Scientist: The target is a DUF3562 domain-containing protein from Mycobacteriales.

Its sequence, possibly one domain of the protein, is: MAEQTVLAEVERRLIQEFPGVTLADVDAAVRKAHARFDASPIRDFVPLFVEKHARSHLAQHHMATSA

The starting nanobody is: EVQLVESGGGVVQPGGSLRLSCAASGFILSDYLMYWYRQAAGIERELIASILKDGRTFYVDSVKGRFTISRDNSENTMYLQMNSLRAEDTGLYYCAKDKDVFDDPPPSEAGDADVWGQGTLVTVSS

Co-folded model of the target and the binder:
């Protein structure tokens, strides 16, 4: 089952990893990354790649705020 | 030079086991998302397992419970333990290193590998 459960874990990890970023921004990054896989028939690695892509997005758009 | 070398392939009967090795040089294996792929004749390469920097693992459904990915950081080597092997597991097995750099938007359900090994052949036959 459990794709949505694993995606919730992804969100929790990203919130901890990026403490200056709001829950709303993390959720938006995860949803954007997840939407790219809507048509994909193989689901086993979707949460892995969602986390990877969402992390990259957050790092790119929020790195400058710590300076 | 960044390099990956697979080994451990061979011929095995159905129900048997093999342990594949992926020796890395030129980079620290545990700093990267790492993959195992396999390729049967006439089929595109299939992502079957991955291990994240933090040690979490993912598997394609067809190998869950039978295959285990692991690594030994002191040997800079990743492993794939394959148990309960079946004829459909026959193929060339590759390890690969993730790019660790993403352009927004990267569009892949099969990962973004930049370094590949030469592959090691697994044949499951009676």
């Amino acid at each position: 089952m459990a794709e949505q459960t694993v995606l919730a874990e992804v969100e929790r990890r990203l919130i901890q990893e990026f403490p200056g970023v709001t829950l709303a921004d993390v959720d938006a990054a995860v949803r954007k990354a997840h939407a790219r896989f809507d048509a994909s028939p193989i689901r086993d690695f979707v949460p892995l790649f969602v986390e990877k892509h969402a992390r990259s997005h957050l790092a790119q758009h929020h790195m400058a705020t710590s300076a | 030079e960044v390099q990956l070398v697979e080994s451990g392939g061979g011929v095995v009967q159905p129900g048997g086991s093999l342990r594949l090795s992926c020796a890395a040089s030129g980079f620290i294996l545990s700093d990267y998302l790492m993959y195992w792929y396999r390729q049967a004749a006439g089929i595109e390469r299939e992502l079957i397992a991955s291990i994240l920097k933090d040690g979490r693992t993912f598997y394609v459904d067809s190998v869950k419970g039978r295959f285990t990915i692991s690594r030994d950081n002191s040997e800079n080597t990743m492993y794939l333990q394959m148990n309960s092997l079946r004829a459909e597991d026959t193929g060339l097995y590759y390890c690969a290193k993730d790019k660790d750099v993403f352009d927004d938007p990267p569009p892949s359900e099969a990962g973004d590998a930049d370094v590949w090994g030469q592959g090691t052949l697994v044949t499951v036959s009676s």

Colleague: All the complexes are modeled, so the structures and binding outcomes are predictions, not measurements.

Scientist: Numbering each chain sequentially, what's the effect of the nanobody substitution p.Asp104Pro on binding?

Colleague: Neutral, by prediction. Asp104 in CDR3 only grazes the target, near Lys32 and Arg36 among others, and proline makes no lasting contact. Removing the charge and stiffening the backbone seem to matter little here. The starting design remains the current lead.

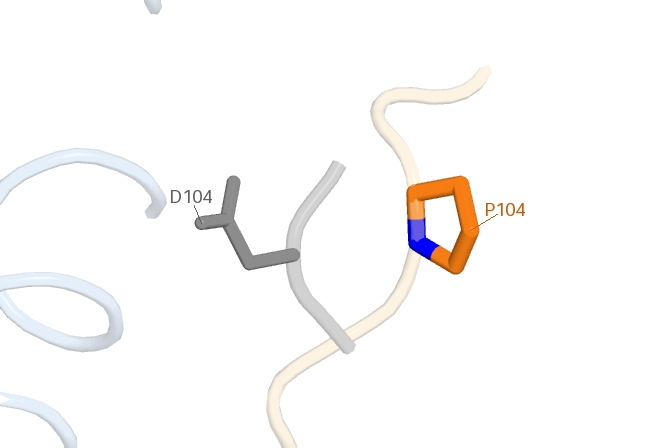
The site of p.Asp104Pro, with the old binder laid onto the new pose, the old side chain gray and the new one orange; target residues would be blue, but none is close enough to draw. Each close-up shows one of several predicted models, with close polar atoms joined by dashes; only those that persist from model to model count as bonds in the text.

Scientist: Suppose someone swaps in p.Asp112Tyr. Would that be an upgrade for binding?

Colleague: Yes, a predicted upgrade. Asp112 in CDR3 forms a salt bridge with target Lys52. Tyrosine gives that up, but lies against the target's Phe49, Lys52 and His53 and hydrogen-bonds to His53. Elsewhere in the loop, Asp103 gains a backbone hydrogen bond to target His53, and Pro105 settles against target Phe37 and His53. A ring with a polar tip probably suits this partly aromatic patch better than a short acid does. This mutant becomes the current lead.

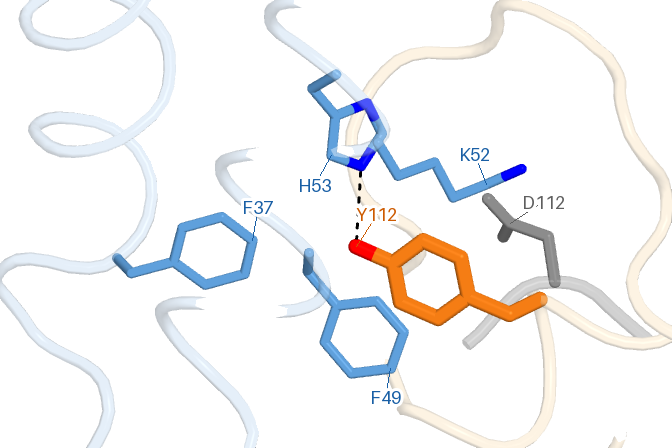
The p.Asp112Tyr substitution with target Phe37, Phe49, Lys52 and His53.

Scientist: Assuming the p.Arg56Gln mutant were built, would it beat the current lead?

Colleague: Probably not; it is predicted to fall far short. Arg56 in CDR2 forms a salt bridge with target Glu51 and rests against target Arg13, despite their like charges. Glutamine removes that repulsion, but loses the bridge and hardly reaches Arg13. Those contacts apparently outweigh the repulsion, and new packing between binder Asp98 and target Lys52 doesn't make up for them.

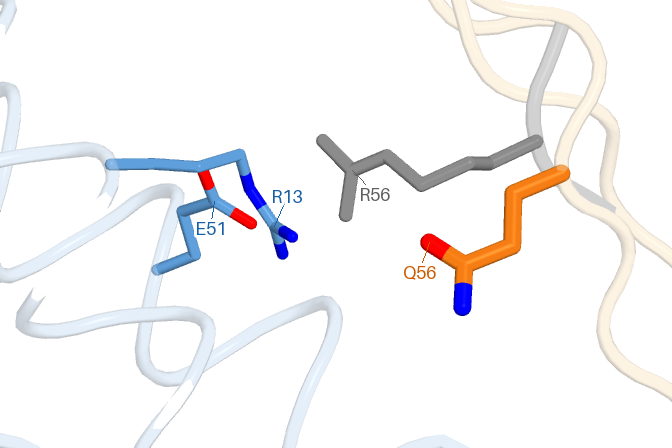
The p.Arg56Gln substitution with target Arg13 and Glu51.

Scientist: What does p.Tyr35Ile + p.Phe58Ala do to binding?

Colleague: The predicted effect is strongly negative. In the current lead, Tyr35 in CDR1 meets target Phe49, while Phe58 in CDR2 covers target Phe45 and Leu48. The mutant can't be placed reliably on the target, so its contacts are unknown. Losing both rings plausibly leaves this hydrophobic surface poorly covered, though the pair doesn't show which loss matters more.

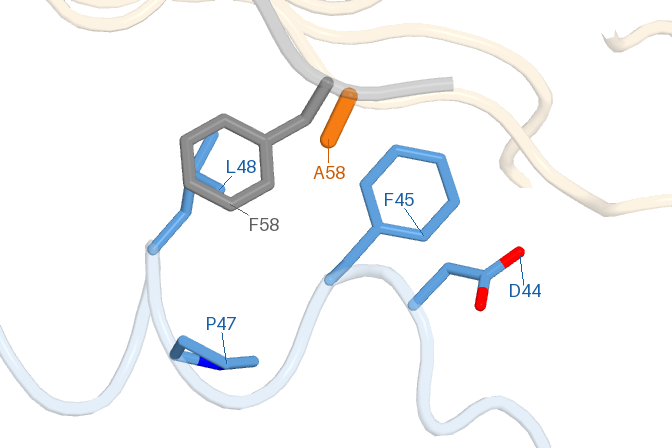
The p.Phe58Ala substitution with target Asp44, Phe45, Pro47 and Leu48.

Scientist: Suppose p.Phe58Met goes in alone. Is that an upgrade?

Colleague: No, a downgrade in the model. Methionine touches the same target residues as phenylalanine, Phe45 and Leu48, so the contacts alone don't explain it. A flexible chain may fit against them less snugly than a flat, rigid ring.

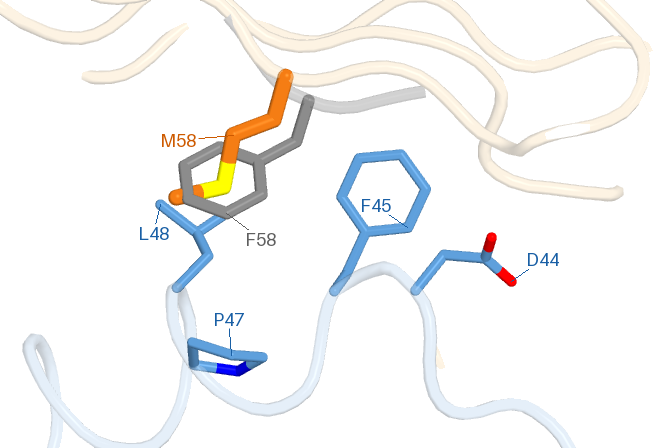
The p.Phe58Met substitution with target Asp44, Phe45, Pro47 and Leu48.

Scientist: Would a p.Tyr35Asn mutant beat the current lead at binding?

Colleague: Probably not; it is expected to do far worse. With the tyrosine that lies against target Phe49 replaced, no dependable binding arrangement emerges. Small, polar asparagine is presumably a poor stand-in for that ring. This time the substitution comes alone, so the loss can be traced to position 35.

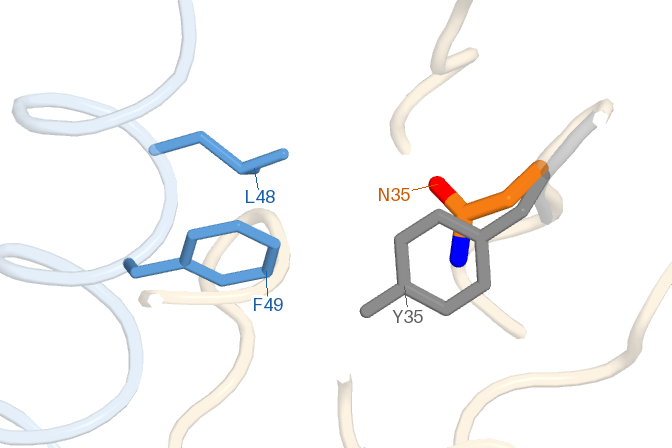
The p.Tyr35Asn mutant laid onto the earlier design's pose, with target Leu48 and Phe49.

Scientist: What's the effect of p.Pro105Gln?

Colleague: Neutral, as computed. Pro105 in CDR3 nestles against target Arg36, Phe37 and His53, whereas glutamine only brushes Arg36 and His53. The binder also loses Asp103's backbone hydrogen bond to target His53 and Asp104's salt bridge with target Arg36. The contacts don't explain why this costs so little. Proline stays.

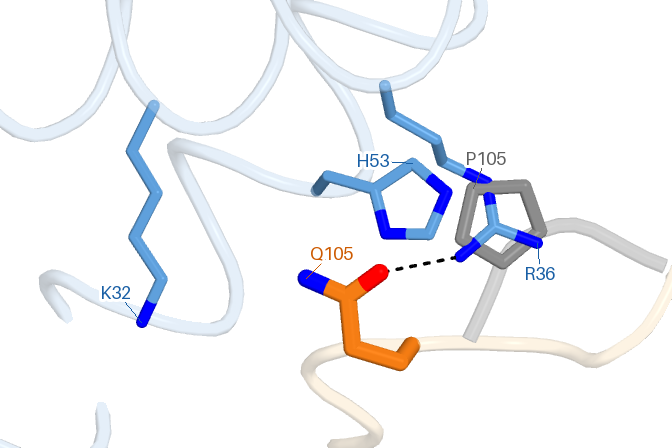
The p.Pro105Gln substitution, with the old binder laid onto the new pose, beside target Lys32, Arg36 and His53.

Scientist: Would swapping in p.Arg56Lys be an upgrade?

Colleague: No, a large predicted downgrade. Lysine keeps the positive charge, but pairs with target Glu9 instead of Glu51. It also stays near the like charge of target Arg13 without packing against it. Binder Asp98 again gains packing with target Lys52. Charge alone seems insufficient: arginine's reach and flat guanidinium group may let it engage Glu51 and Arg13 together.

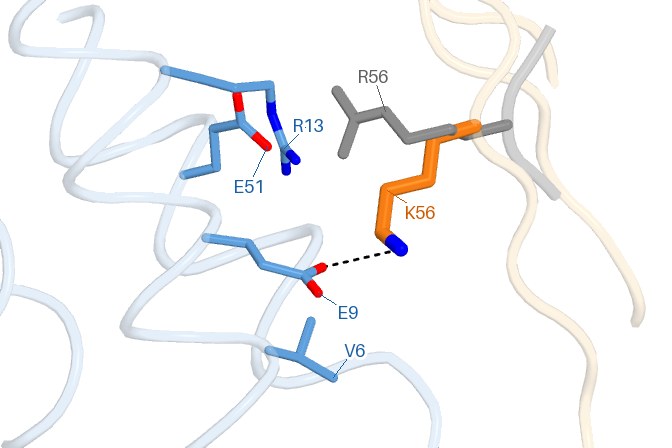
The p.Arg56Lys substitution with target Val6, Glu9, Arg13 and Glu51.

Scientist: If p.Phe58Tyr were built, would it beat the current lead?

Colleague: Most likely, yes, going by the prediction. Tyrosine keeps the ring against target Phe45 and Leu48 and also reaches target Val6 and Pro47. No hydrogen bond appears for the added hydroxyl, so the benefit probably comes from fuller packing. This mutant is now the current lead.

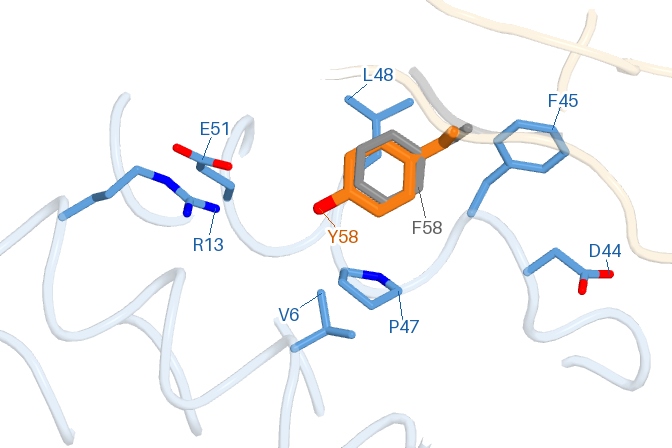
The p.Phe58Tyr substitution with nearby target residues, including Val6, Phe45, Pro47 and Leu48.

Scientist: What's the effect of p.Phe102Leu + p.Glu109Phe?

Colleague: Positive, in the model. Both sit in CDR3. Position 102 stays marginal, with phenylalanine skimming target His53 and Ser56, and leucine skimming target Lys52 and His53. Glu109 lies against target Phe49, while Phe109 gathers target Ile42, Phe45 and Phe49 around it. Replacing a charge with a ring in that nonpolar cluster is chemically sensible, but neither substitution appears alone, so the credit belongs to the pair. Both join the current lead.

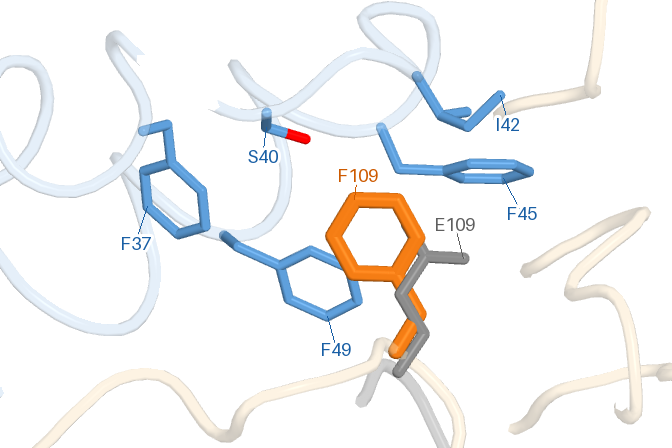
The p.Glu109Phe substitution with target Phe37, Ser40, Ile42, Phe45 and Phe49.

Scientist: Suppose someone introduces p.Tyr59Met + p.Asp98Tyr. Is that an upgrade?

Colleague: No, a steep downgrade in predicted binding. Tyr59 in CDR2 has only glancing contact with target Asp44 and Phe45, while Asp98 in CDR3 forms a salt bridge with target Lys52. The mutant's placement is too uncertain to give new contacts. Trading that bridge for a bulky ring could be the trouble, but the methionine may also contribute.

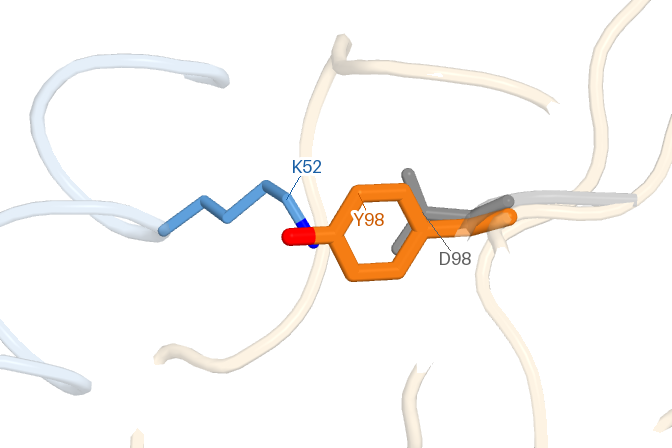
The p.Asp98Tyr substitution, with the mutant laid onto the earlier design's pose, beside target Lys52.

Scientist: Assuming p.Pro105Phe were made, would it outdo the current lead?

Colleague: Probably not; they're predicted to be about even. Phenylalanine keeps proline's contacts with target Arg36, Phe37 and His53 and adds Ala33, while binder Leu102 closes in on target Lys52 and His53. However, the binder's Tyr58 and Asp104 lose their packing with target Pro47 and Arg36, respectively, and its Lys99 loses a backbone hydrogen bond to target Lys52. The gains and losses may cancel, and proline stays.

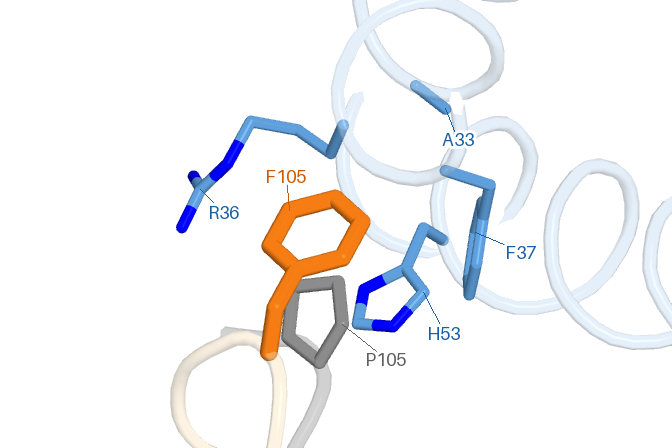
The p.Pro105Phe substitution with target Ala33, Arg36, Phe37 and His53.

Scientist: How does p.Tyr58Phe + p.Tyr59Leu affect binding?

Colleague: Negatively, by prediction. Phe58 holds on to target Phe45 and Leu48 but lets go of Val6 and Pro47. Position 59 scarcely meets target Asp44 and Phe45 with either side chain. The result agrees with the earlier comparison of phenylalanine and tyrosine at 58, although an effect of the leucine can't be excluded.

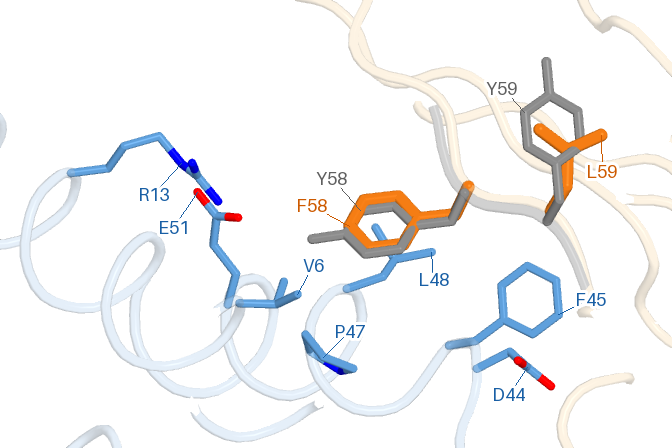
The p.Tyr58Phe + p.Tyr59Leu substitutions with target residues including Val6, Asp44, Phe45, Pro47 and Leu48.

Scientist: Suppose p.Arg56Asp is swapped in. Would that improve binding?

Colleague: No, it's a computed downgrade. Aspartate turns the like-charge encounter with target Arg13 into a salt bridge and removes a positive charge near target Arg55. Yet, like glutamine and lysine, it loses both the bridge to target Glu51 and the packing against Arg13. That shared loss suggests why all three trail arginine.

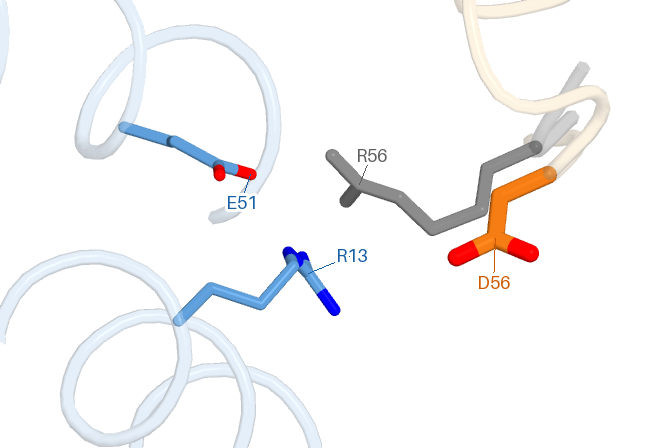
The p.Arg56Asp substitution with target Arg13 and Glu51.

Scientist: Would a mutant with p.Lys99Ala + p.Tyr112Gly beat the current lead?

Colleague: Probably not; it is expected to fall short. In CDR3, Lys99 makes a backbone hydrogen bond to target Lys52, whereas alanine has no persistent contact. Gly112 only grazes Lys52, giving up tyrosine's packing with target Phe49, Lys52 and His53 and its hydrogen bond to His53. Binder Asp104 and Pro105 also stop packing against target Arg36. The loop may be less well seated, but the two substitutions' shares can't be separated.

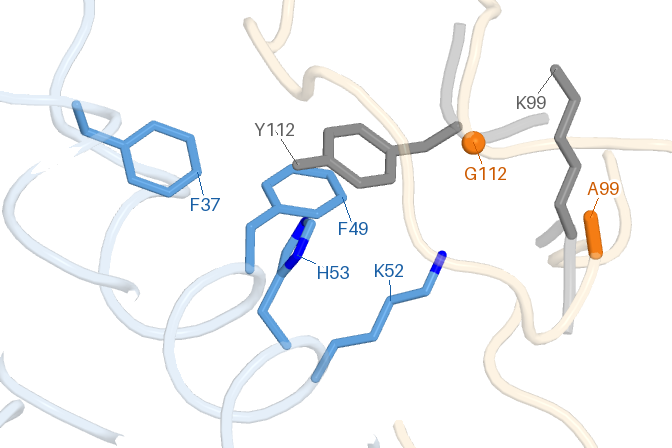
The p.Lys99Ala + p.Tyr112Gly substitutions with target Phe37, Phe49, Lys52 and His53.

Scientist: What's the effect of p.Asp100Gly?

Colleague: Neutral, as modeled. Asp100 in CDR3 lightly touches target Lys52, and glycine makes a backbone hydrogen bond to it, while binder Lys99 loses its own. Binder Leu102 gains one to target His53. This looks like a reshuffling of backbone contacts with no clear benefit, so the current lead is unchanged.

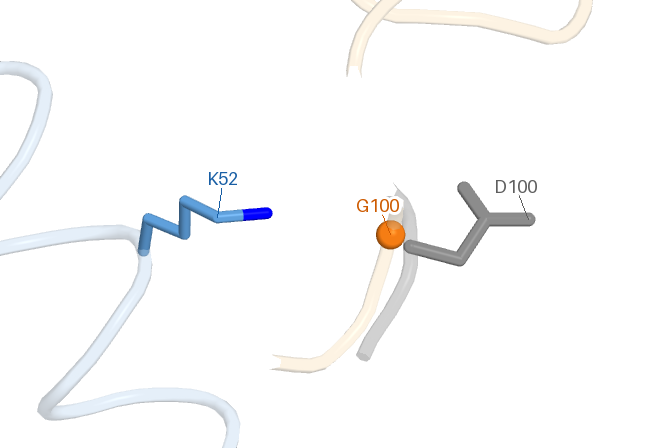
The p.Asp100Gly substitution with target Lys52.

Scientist: Which design ranks best overall?

Colleague: The one carrying p.Phe58Tyr + p.Phe102Leu + p.Glu109Phe + p.Asp112Tyr. Its predicted binding is far better than the starting nanobody's, and its interface is modeled with confidence.

Its sequence is: EVQLVESGGGVVQPGGSLRLSCAASGFILSDYLMYWYRQAAGIERELIASILKDGRTYYVDSVKGRFTISRDNSENTMYLQMNSLRAEDTGLYYCAKDKDVLDDPPPSFAGYADVWGQGTLVTVSS

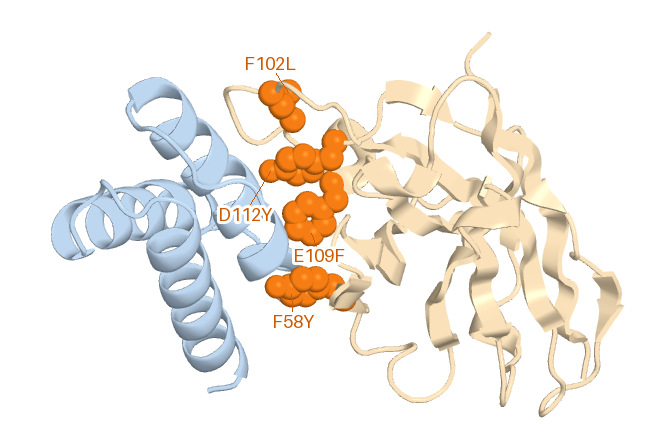
The whole final complex, with the target pale blue, the binder pale orange and the side chains that differ from the start as orange spheres.

Scientist: So what does this target want from a binder?

Colleague: The predictions favor aromatic side chains over the target's hydrophobic Phe45, Leu48 and Phe49. On the binder, that means tyrosine at 35, 58 and 112, with the last also hydrogen-bonding to target His53. Phe109 belongs to this group, though its support comes only in combination with Leu102. The binder's Leu33, Leu47, Leu52 and Val60 complete the nonpolar cover, but no mutant tests them.

Around that core, the predictions favor well-placed salt bridges, especially binder Arg56 to target Glu51. The best design also pairs its Asp98 with target Lys52 and its Lys64 with target Asp44, though neither is tested alone. Binder positions 100, 104 and 105 tolerate the substitutions tried without gaining from them.

For predicted binding, avoid replacing the interface tyrosines with smaller or flexible side chains, and avoid trading away Arg56 just because it sits near other positive charges.